A tryptophan in a loop near the C-terminus was the most distinctive residue of the site on the target, a DUF551 domain-containing protein from Devosia sp. MC521. Side chains from two loops of the binder, a 124-residue nanobody, gathered around it. All structures and binding effects described here were computed rather than measured, and may be mistaken.

The target sequence was: MTDLRDIERLVNSADQWEPPTEAELAAAPLLEGWALIKDADDEDDLPVVMGIITGHPIVPDGTIHFGAECFAMDPDWTWIMTMARLYRLGEPIWANPGEVYGNDD

The starting nanobody, numbered sequentially rather than by an antibody scheme, was: QVQLQESGGGLVQAGGSLRLSCAASGRTEIINFMGWFRQAPGKEREFVAAVDKEDGTPYYADSVKGRFTISRDNAKNTVFLQMNSLKPEDTAVYYCAGIRATKILGVTLLTAYWGKGTQVTVSS

This is the structural model for those sequences.
Amino acid sequence: MTDLRDIERLVNSADQWEPPTEAELAAAPLLEGWALIKDADDEDDLPVVMGIITGHPIVPDGTIHFGAECFAMDPDWTWIMTMARLYRLGEPIWANPGEVYGNDD
Amino acid sequence: QVQLQESGGGLVQAGGSLRLSCAASGRTEIINFMGWFRQAPGKEREFVAAVDKEDGTPYYADSVKGRFTISRDNAKNTVFLQMNSLKPEDTAVYYCAGIRATKILGVTLLTAYWGKGTQVTVSS
């Protein structure tokens, strides 16, 4: 499965779920500097979300956190649903213009 | 297309030190970060340390800060993990990871390439 298809699948899956309410979003932990991560040799796995977390009920604020497998993502990149919980999303890692990492290899 | 080879694991007494090495080969130009994860029996894999290959910025899990130091040799596509003041809870298989970063539709996707792991055992 290509990198583009992974992202498209998450966004397309969001249409199949009720979007989170404002109350659910306000209660959700926030991931800053976030990214999706997957294993190179396992194309069937869903990616997990990672980032610097705040507002988690157990994990201390400022921890580098890895969530569970993702299944739906806001088309505007403000939230993501995982097998474990909903997360709010702040700025993705490498959000600055002109970063070394491009859209293609 | 990226291969990772760990070395330097072994048995060490509590309070001792070990130095892990990881050499990357293949299409190493696509790797943006190199680092280490570990997995103890019956536990989930956890992040230990990583370094940005471009600017050398290190990142550490709270559990190892002040005890572990990550470093790199870019000429050899190699990273090292200096582990000092080792504790029995550091016992785990340590996996080297190479991380490729791509930005697709404004989302950063990280693709992890894994080594086979090296055992670190810290006896009391």

That tryptophan, W94, touched binder F33 in CDR1 and A101, T108 and L110 in CDR3. Binder T108, L110 and A112 made backbone hydrogen bonds along target L36, K38 and A40, while binder I104, L105 and V107 lay against the target's N-terminal helix. From the framework, F37 and F47 met target F66, and W114 hydrogen-bonded to target D39. This design served as the first lead.

The substitution I104→L altered a CDR3 residue resting on target L4 and I7. With it installed, the nanobody was predicted to be an equivalent binder. Leucine touched target D3 and L4, and binder T102 lost its hydrogen bond to D3. Either aliphatic isomer apparently suited the helix, and isoleucine was retained.

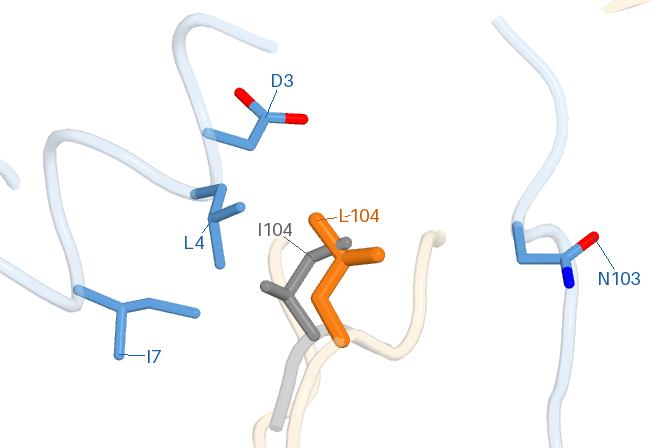
Binder I104→L beside target D3, L4 and I7, with the old side chain gray, the new one orange and target residues blue. Each close-up shows one of several predicted models, with close polar atoms joined by dashes; the text follows the consensus of the predictions, so the two can differ.

L110→M changed a CDR3 residue that contacted target A35, I37 and W94 and paired its backbone with L36 and K38. Predicted binding was neither tighter nor looser than that of the current lead. Methionine preserved the pairing and exchanged target W94 for I93, suggesting some latitude in hydrophobic shape. It was not adopted.

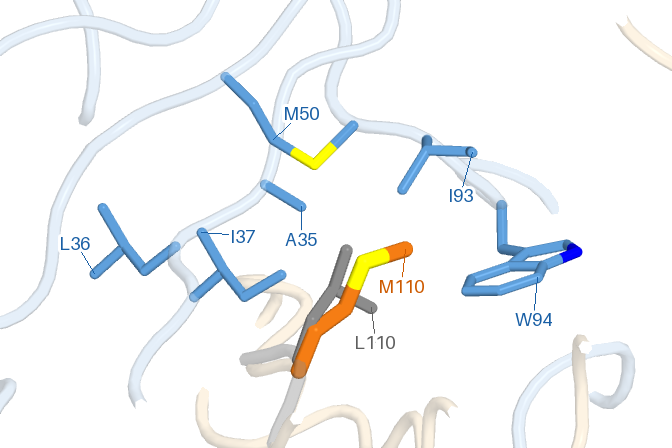
Binder L110→M among target A35, I37, I93 and W94.

L110→P replaced the same backbone-paired leucine. Compared with the current lead, this variant showed a large loss of computed affinity and was discarded. It could not be placed reliably on the target, so its contacts were unknown. Proline lacks an amide hydrogen and restricts the backbone, which probably disrupted pairing with the target strand.

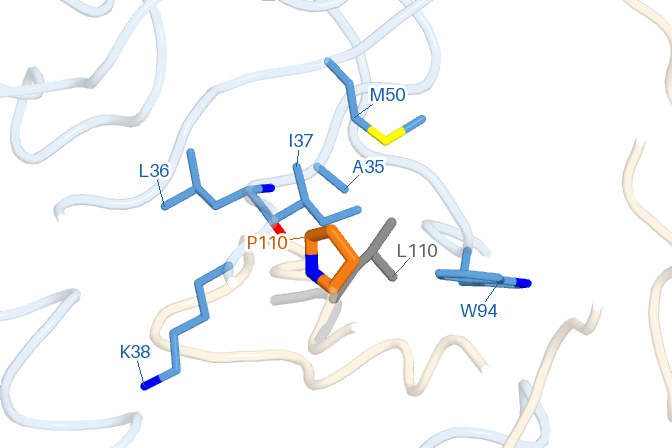
Binder L110→P laid onto the earlier design's pose, near target L36, I37 and K38.

E54→D shortened a CDR2 side chain with no persistent target contact. Modelled binding was essentially untouched. Aspartate likewise found no partner, as might be expected outside the interface, and the bond from binder T102 to target D3 disappeared without evident cost. Glutamate stayed.

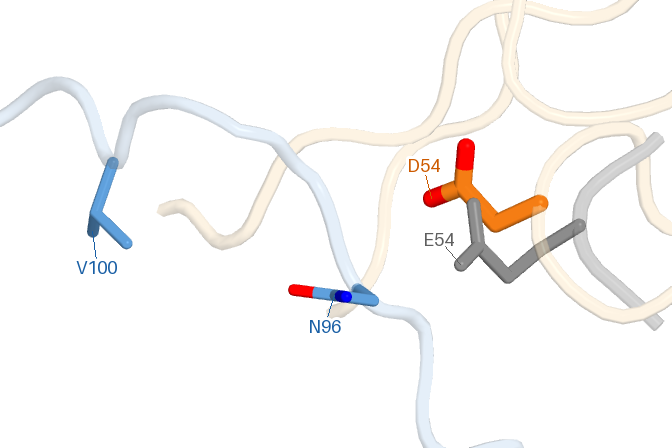
Binder E54→D with target N96 and V100.

A101→H enlarged a CDR3 residue lying against target W94 and Y101. For this variant, predicted affinity fell. Histidine kept W94 but lost Y101, and a new contact between binder A112 and target I37 did not compensate. The ring may have been too bulky or polar for this spot, so alanine remained.

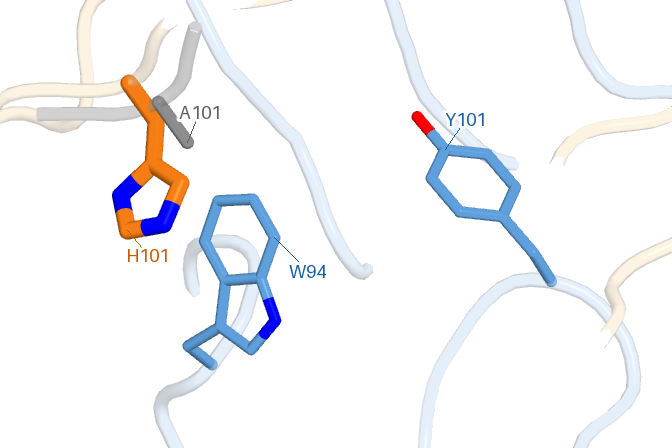
Binder A101→H beside target W94 and Y101.

F33→Y added a hydroxyl to the CDR1 ring that also met target W94 and Y101. Its influence on computed binding was neutral. Tyrosine only grazed target I93 and W94, and binder L110 lost contact with W94. The contacts did not explain why this thinner packing was tolerated, and the current lead stood.

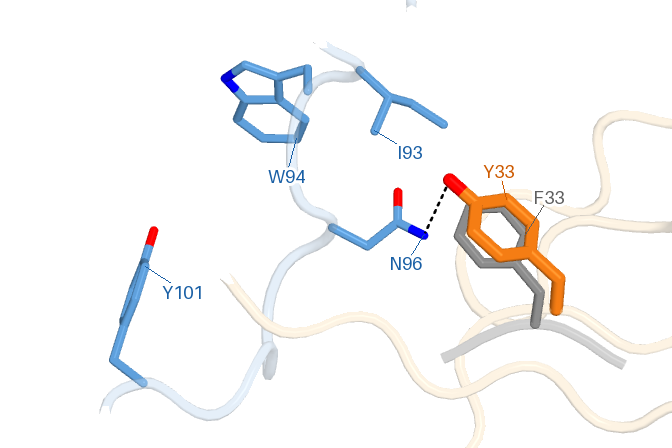
Binder F33→Y near target I93, W94 and Y101.

N32→Q lengthened the neighbouring CDR1 residue, which leaned on target Y101. The result was expected to bind about as well as the current lead. Glutamine held no lasting contact, implying that the original one contributed little. Asparagine was kept.

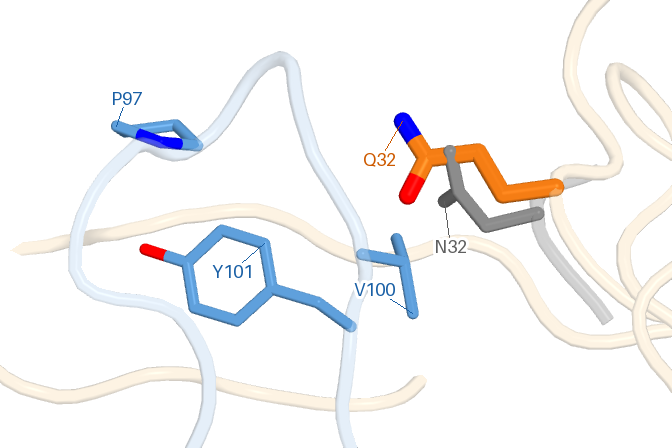
Binder N32→Q with target P97, V100 and Y101.

A112→M extended a CDR3 residue that had engaged target K38 and A40 only through backbone hydrogen bonds. The substitution was predicted to make a tighter binder. Methionine kept those bonds and lay against target I37. Elsewhere, binder L105 gained target E8 and binder L109 gained I37, while hydrogen bonds to target D3 and W77 were lost. A flexible nonpolar chain plausibly covered I37 more fully without straining the pairing. This variant became the current lead.

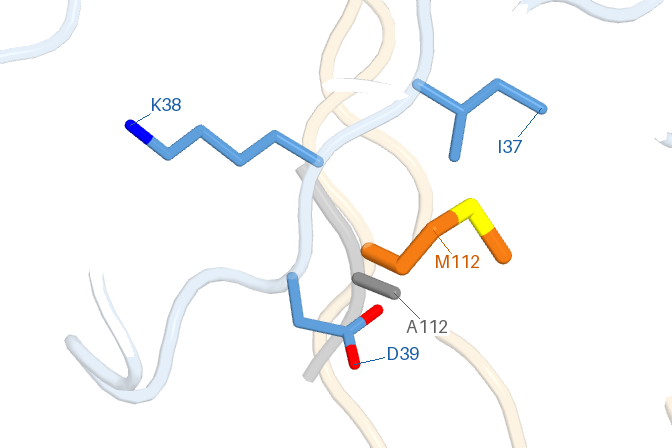
Binder A112→M alongside target I37, K38 and D39.

On that background, K103→L replaced a CDR3 lysine that had no stable partner. The binder carrying it showed a gain in predicted affinity. Leucine settled against target P97 with no other contact changes, so the benefit probably came from presenting a nonpolar side chain, in place of a charge, to the proline ring. The current lead now carried K103→L/A112→M.

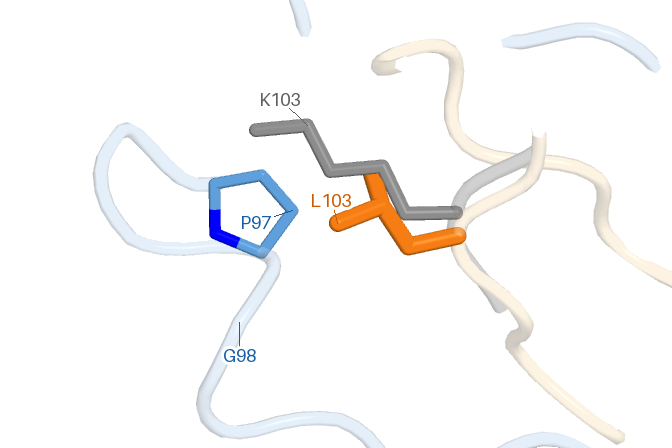
Binder K103→L beside target P97 and G98.

T111→W placed a large aromatic group at a CDR3 position that had touched only target A40. Modelled binding was severely compromised. Tryptophan additionally reached target T2, D3 and K38 and hydrogen-bonded to D3, but binder W114 lost its bond to target D39. Despite the added contacts, its bulk may have strained the paired segment, and it was rejected.

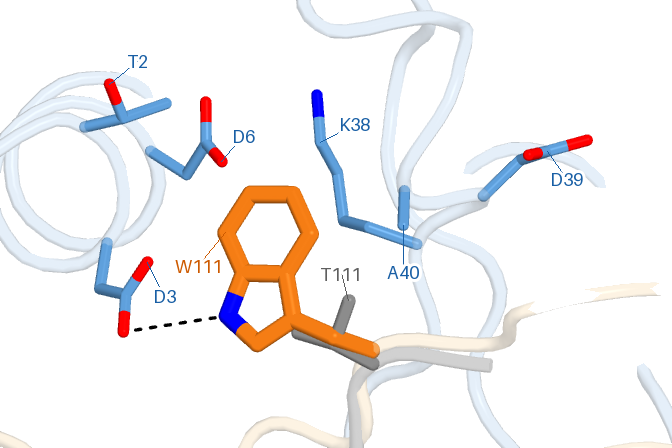
Binder T111→W among target T2, D3, K38, D39 and A40.

K53→R exchanged basic residues at a CDR2 position without sustained target contact. Computed affinity stayed level. Arginine also remained clear of the target and conserved the charge, which probably accounted for the result. Lysine was retained.

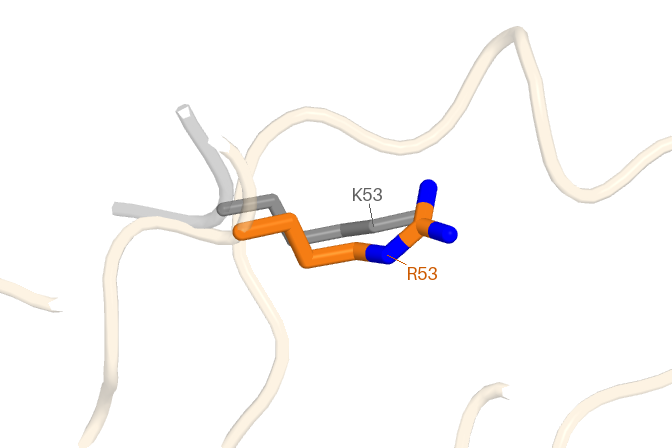
Binder K53→R, with no target residue near enough to be drawn.

P58→T removed a CDR2 proline that likewise made no regular contact. The substitution neither favored nor disfavored predicted binding. Threonine acquired no partner, and any added backbone freedom seemed unimportant so far from the target. The current lead was unchanged.

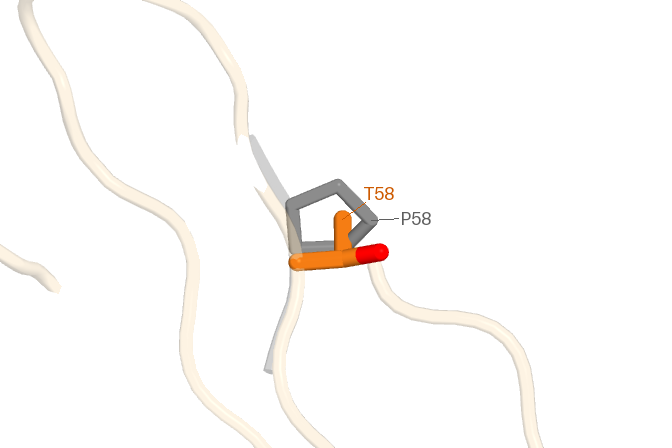
Binder P58→T, with no target residue within drawing range.

L109→Y altered a CDR3 leucine nestled among target D3, L36 and I37. With tyrosine installed, the nanobody was predicted to be an inferior binder. The new residue reached target D6, I7 and K38 and hydrogen-bonded to D6, but gave up I37. A compact aliphatic group apparently fitted better between helix and strand, and leucine stayed.

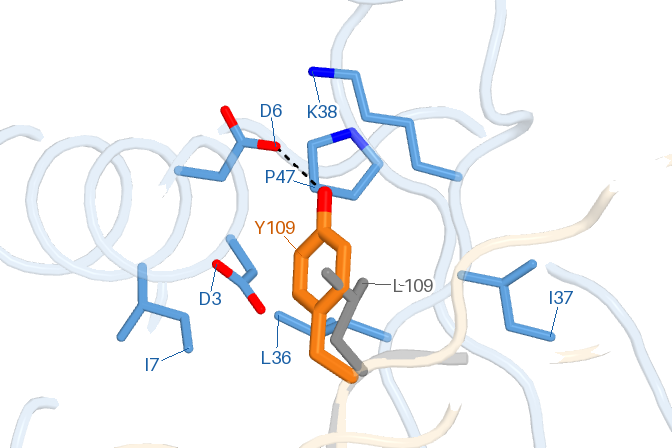
Binder L109→Y among target D3, D6, I7, L36, I37 and K38.

T111→H returned to the threonine resting on target A40. In the model, it made a looser binder and was set aside. Histidine hydrogen-bonded to target D3 but left A40, and the nanobody shifted on the target. Together with the tryptophan variant, this suggested that rings fitted poorly here, even when they reached D3.

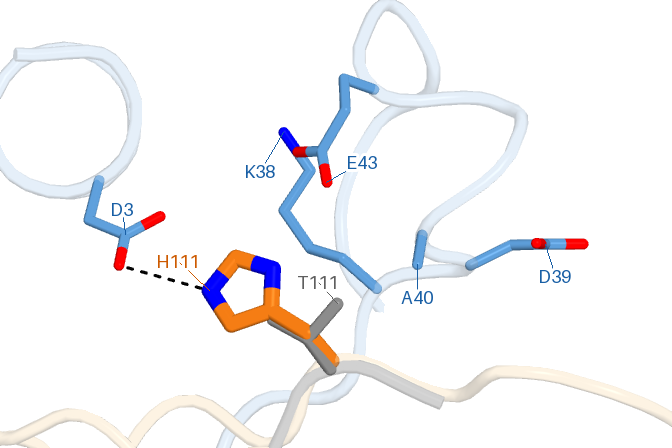
Binder T111→H near target D3, K38 and A40.

L105→I moved the branch point of a CDR3 side chain touching target L4 and E8. Relative to the current lead, the variant lost predicted affinity. Isoleucine contacted target L4, I7 and W77, while binder F33, T108 and L110 all lost contact with target W94. Branching nearer the backbone may have repositioned the loop at the expense of that cluster. Leucine was kept.

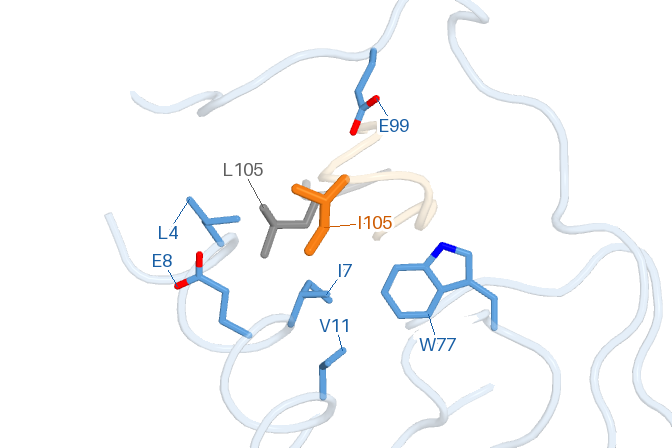
Binder L105→I beside target L4, I7, E8 and W77.

N32→F replaced the CDR1 asparagine, which in the current lead only brushed target V100 and Y101. Binding was expected to be impaired. Phenylalanine met target G102, and binder F33 lost target W94. Since glutamine had been tolerated earlier, the cost probably arose from the ring disturbing its neighbour rather than from removing asparagine. The substitution was dropped.

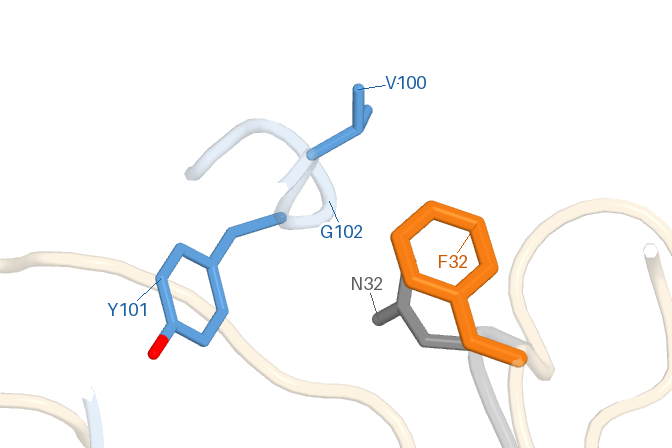
Binder N32→F with target V100, Y101 and G102.

L109→H put a polar ring in place of the leucine contacting target D3, L36 and I37. Computed affinity fell sharply, and leucine was again retained. Histidine touched target D3, I7 and L36 and hydrogen-bonded to the D3 backbone, but, like tyrosine, lost I37. Burying polar atoms in largely nonpolar surroundings may have added to the penalty of a poorly fitting ring.

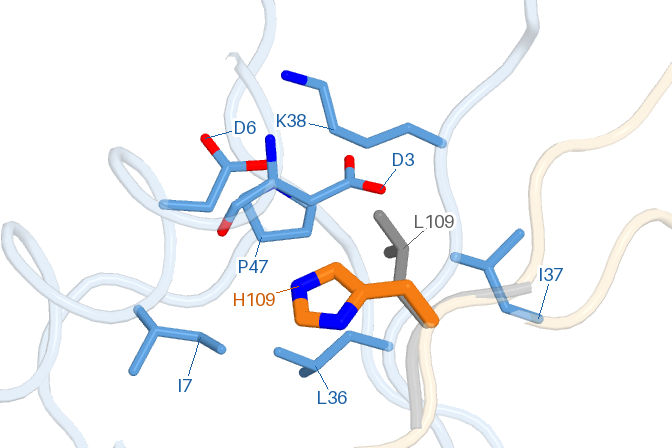
Binder L109→H among target D3, I7, L36 and I37.

M112→Y replaced the methionine that covered target I37 and paired with K38 and A40. The substitution strongly disfavored predicted binding and was not kept. Tyrosine had the same partners, so the contacts alone did not explain the loss. The binder's pose moved, however, hinting that a rigid ring could not be accommodated as methionine had been.

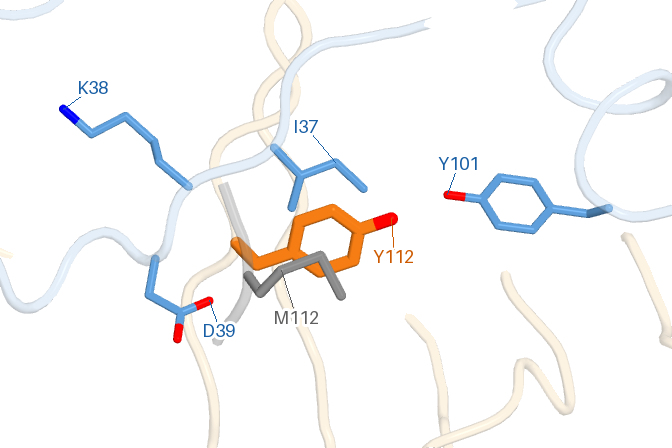
Binder M112→Y alongside target I37, K38, D39 and Y101.

The best design overall was therefore K103→L/A112→M. It was predicted to bind far better than the starting nanobody, although confidence in its modelled interface was only moderate.

Its sequence was: QVQLQESGGGLVQAGGSLRLSCAASGRTEIINFMGWFRQAPGKEREFVAAVDKEDGTPYYADSVKGRFTISRDNAKNTVFLQMNSLKPEDTAVYYCAGIRATLILGVTLLTMYWGKGTQVTVSS

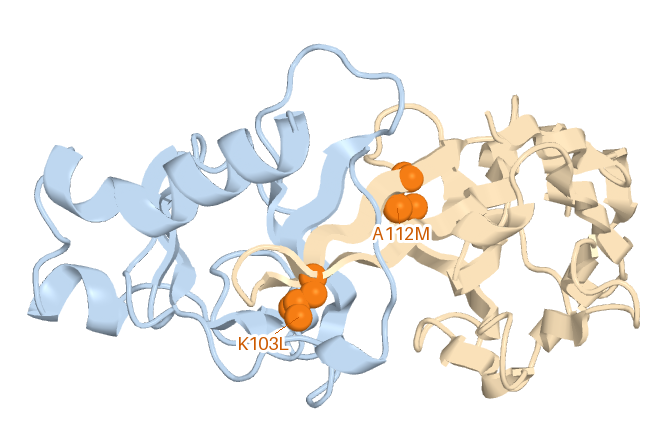
The whole final complex, with the target pale blue, the binder pale orange and the substituted side chains L103 and M112 as orange spheres.

Taken together, the predictions favored a binder whose CDR3 paired its backbone, through positions 108, 110 and 112, with target L36, K38 and A40, and surrounded that pairing with nonpolar side chains. Leucine at 103 suited target P97, and flexible methionine at 112 suited target I37. Leucine was preferred at binder positions 105 and 109, whereas 104 accepted isoleucine or leucine and 110 leucine or methionine. Small residues fared best at 101 and 111, phenylalanine or tyrosine served at 33, and the CDR2 substitutions made little difference. The models argued against proline at 110 and against rings at 32, 101, 109, 111 and 112. Additional hydrogen bonds to target D3 or D6 did not rescue such variants: this surface appeared to reward well-fitted hydrophobic side chains on an undisturbed backbone.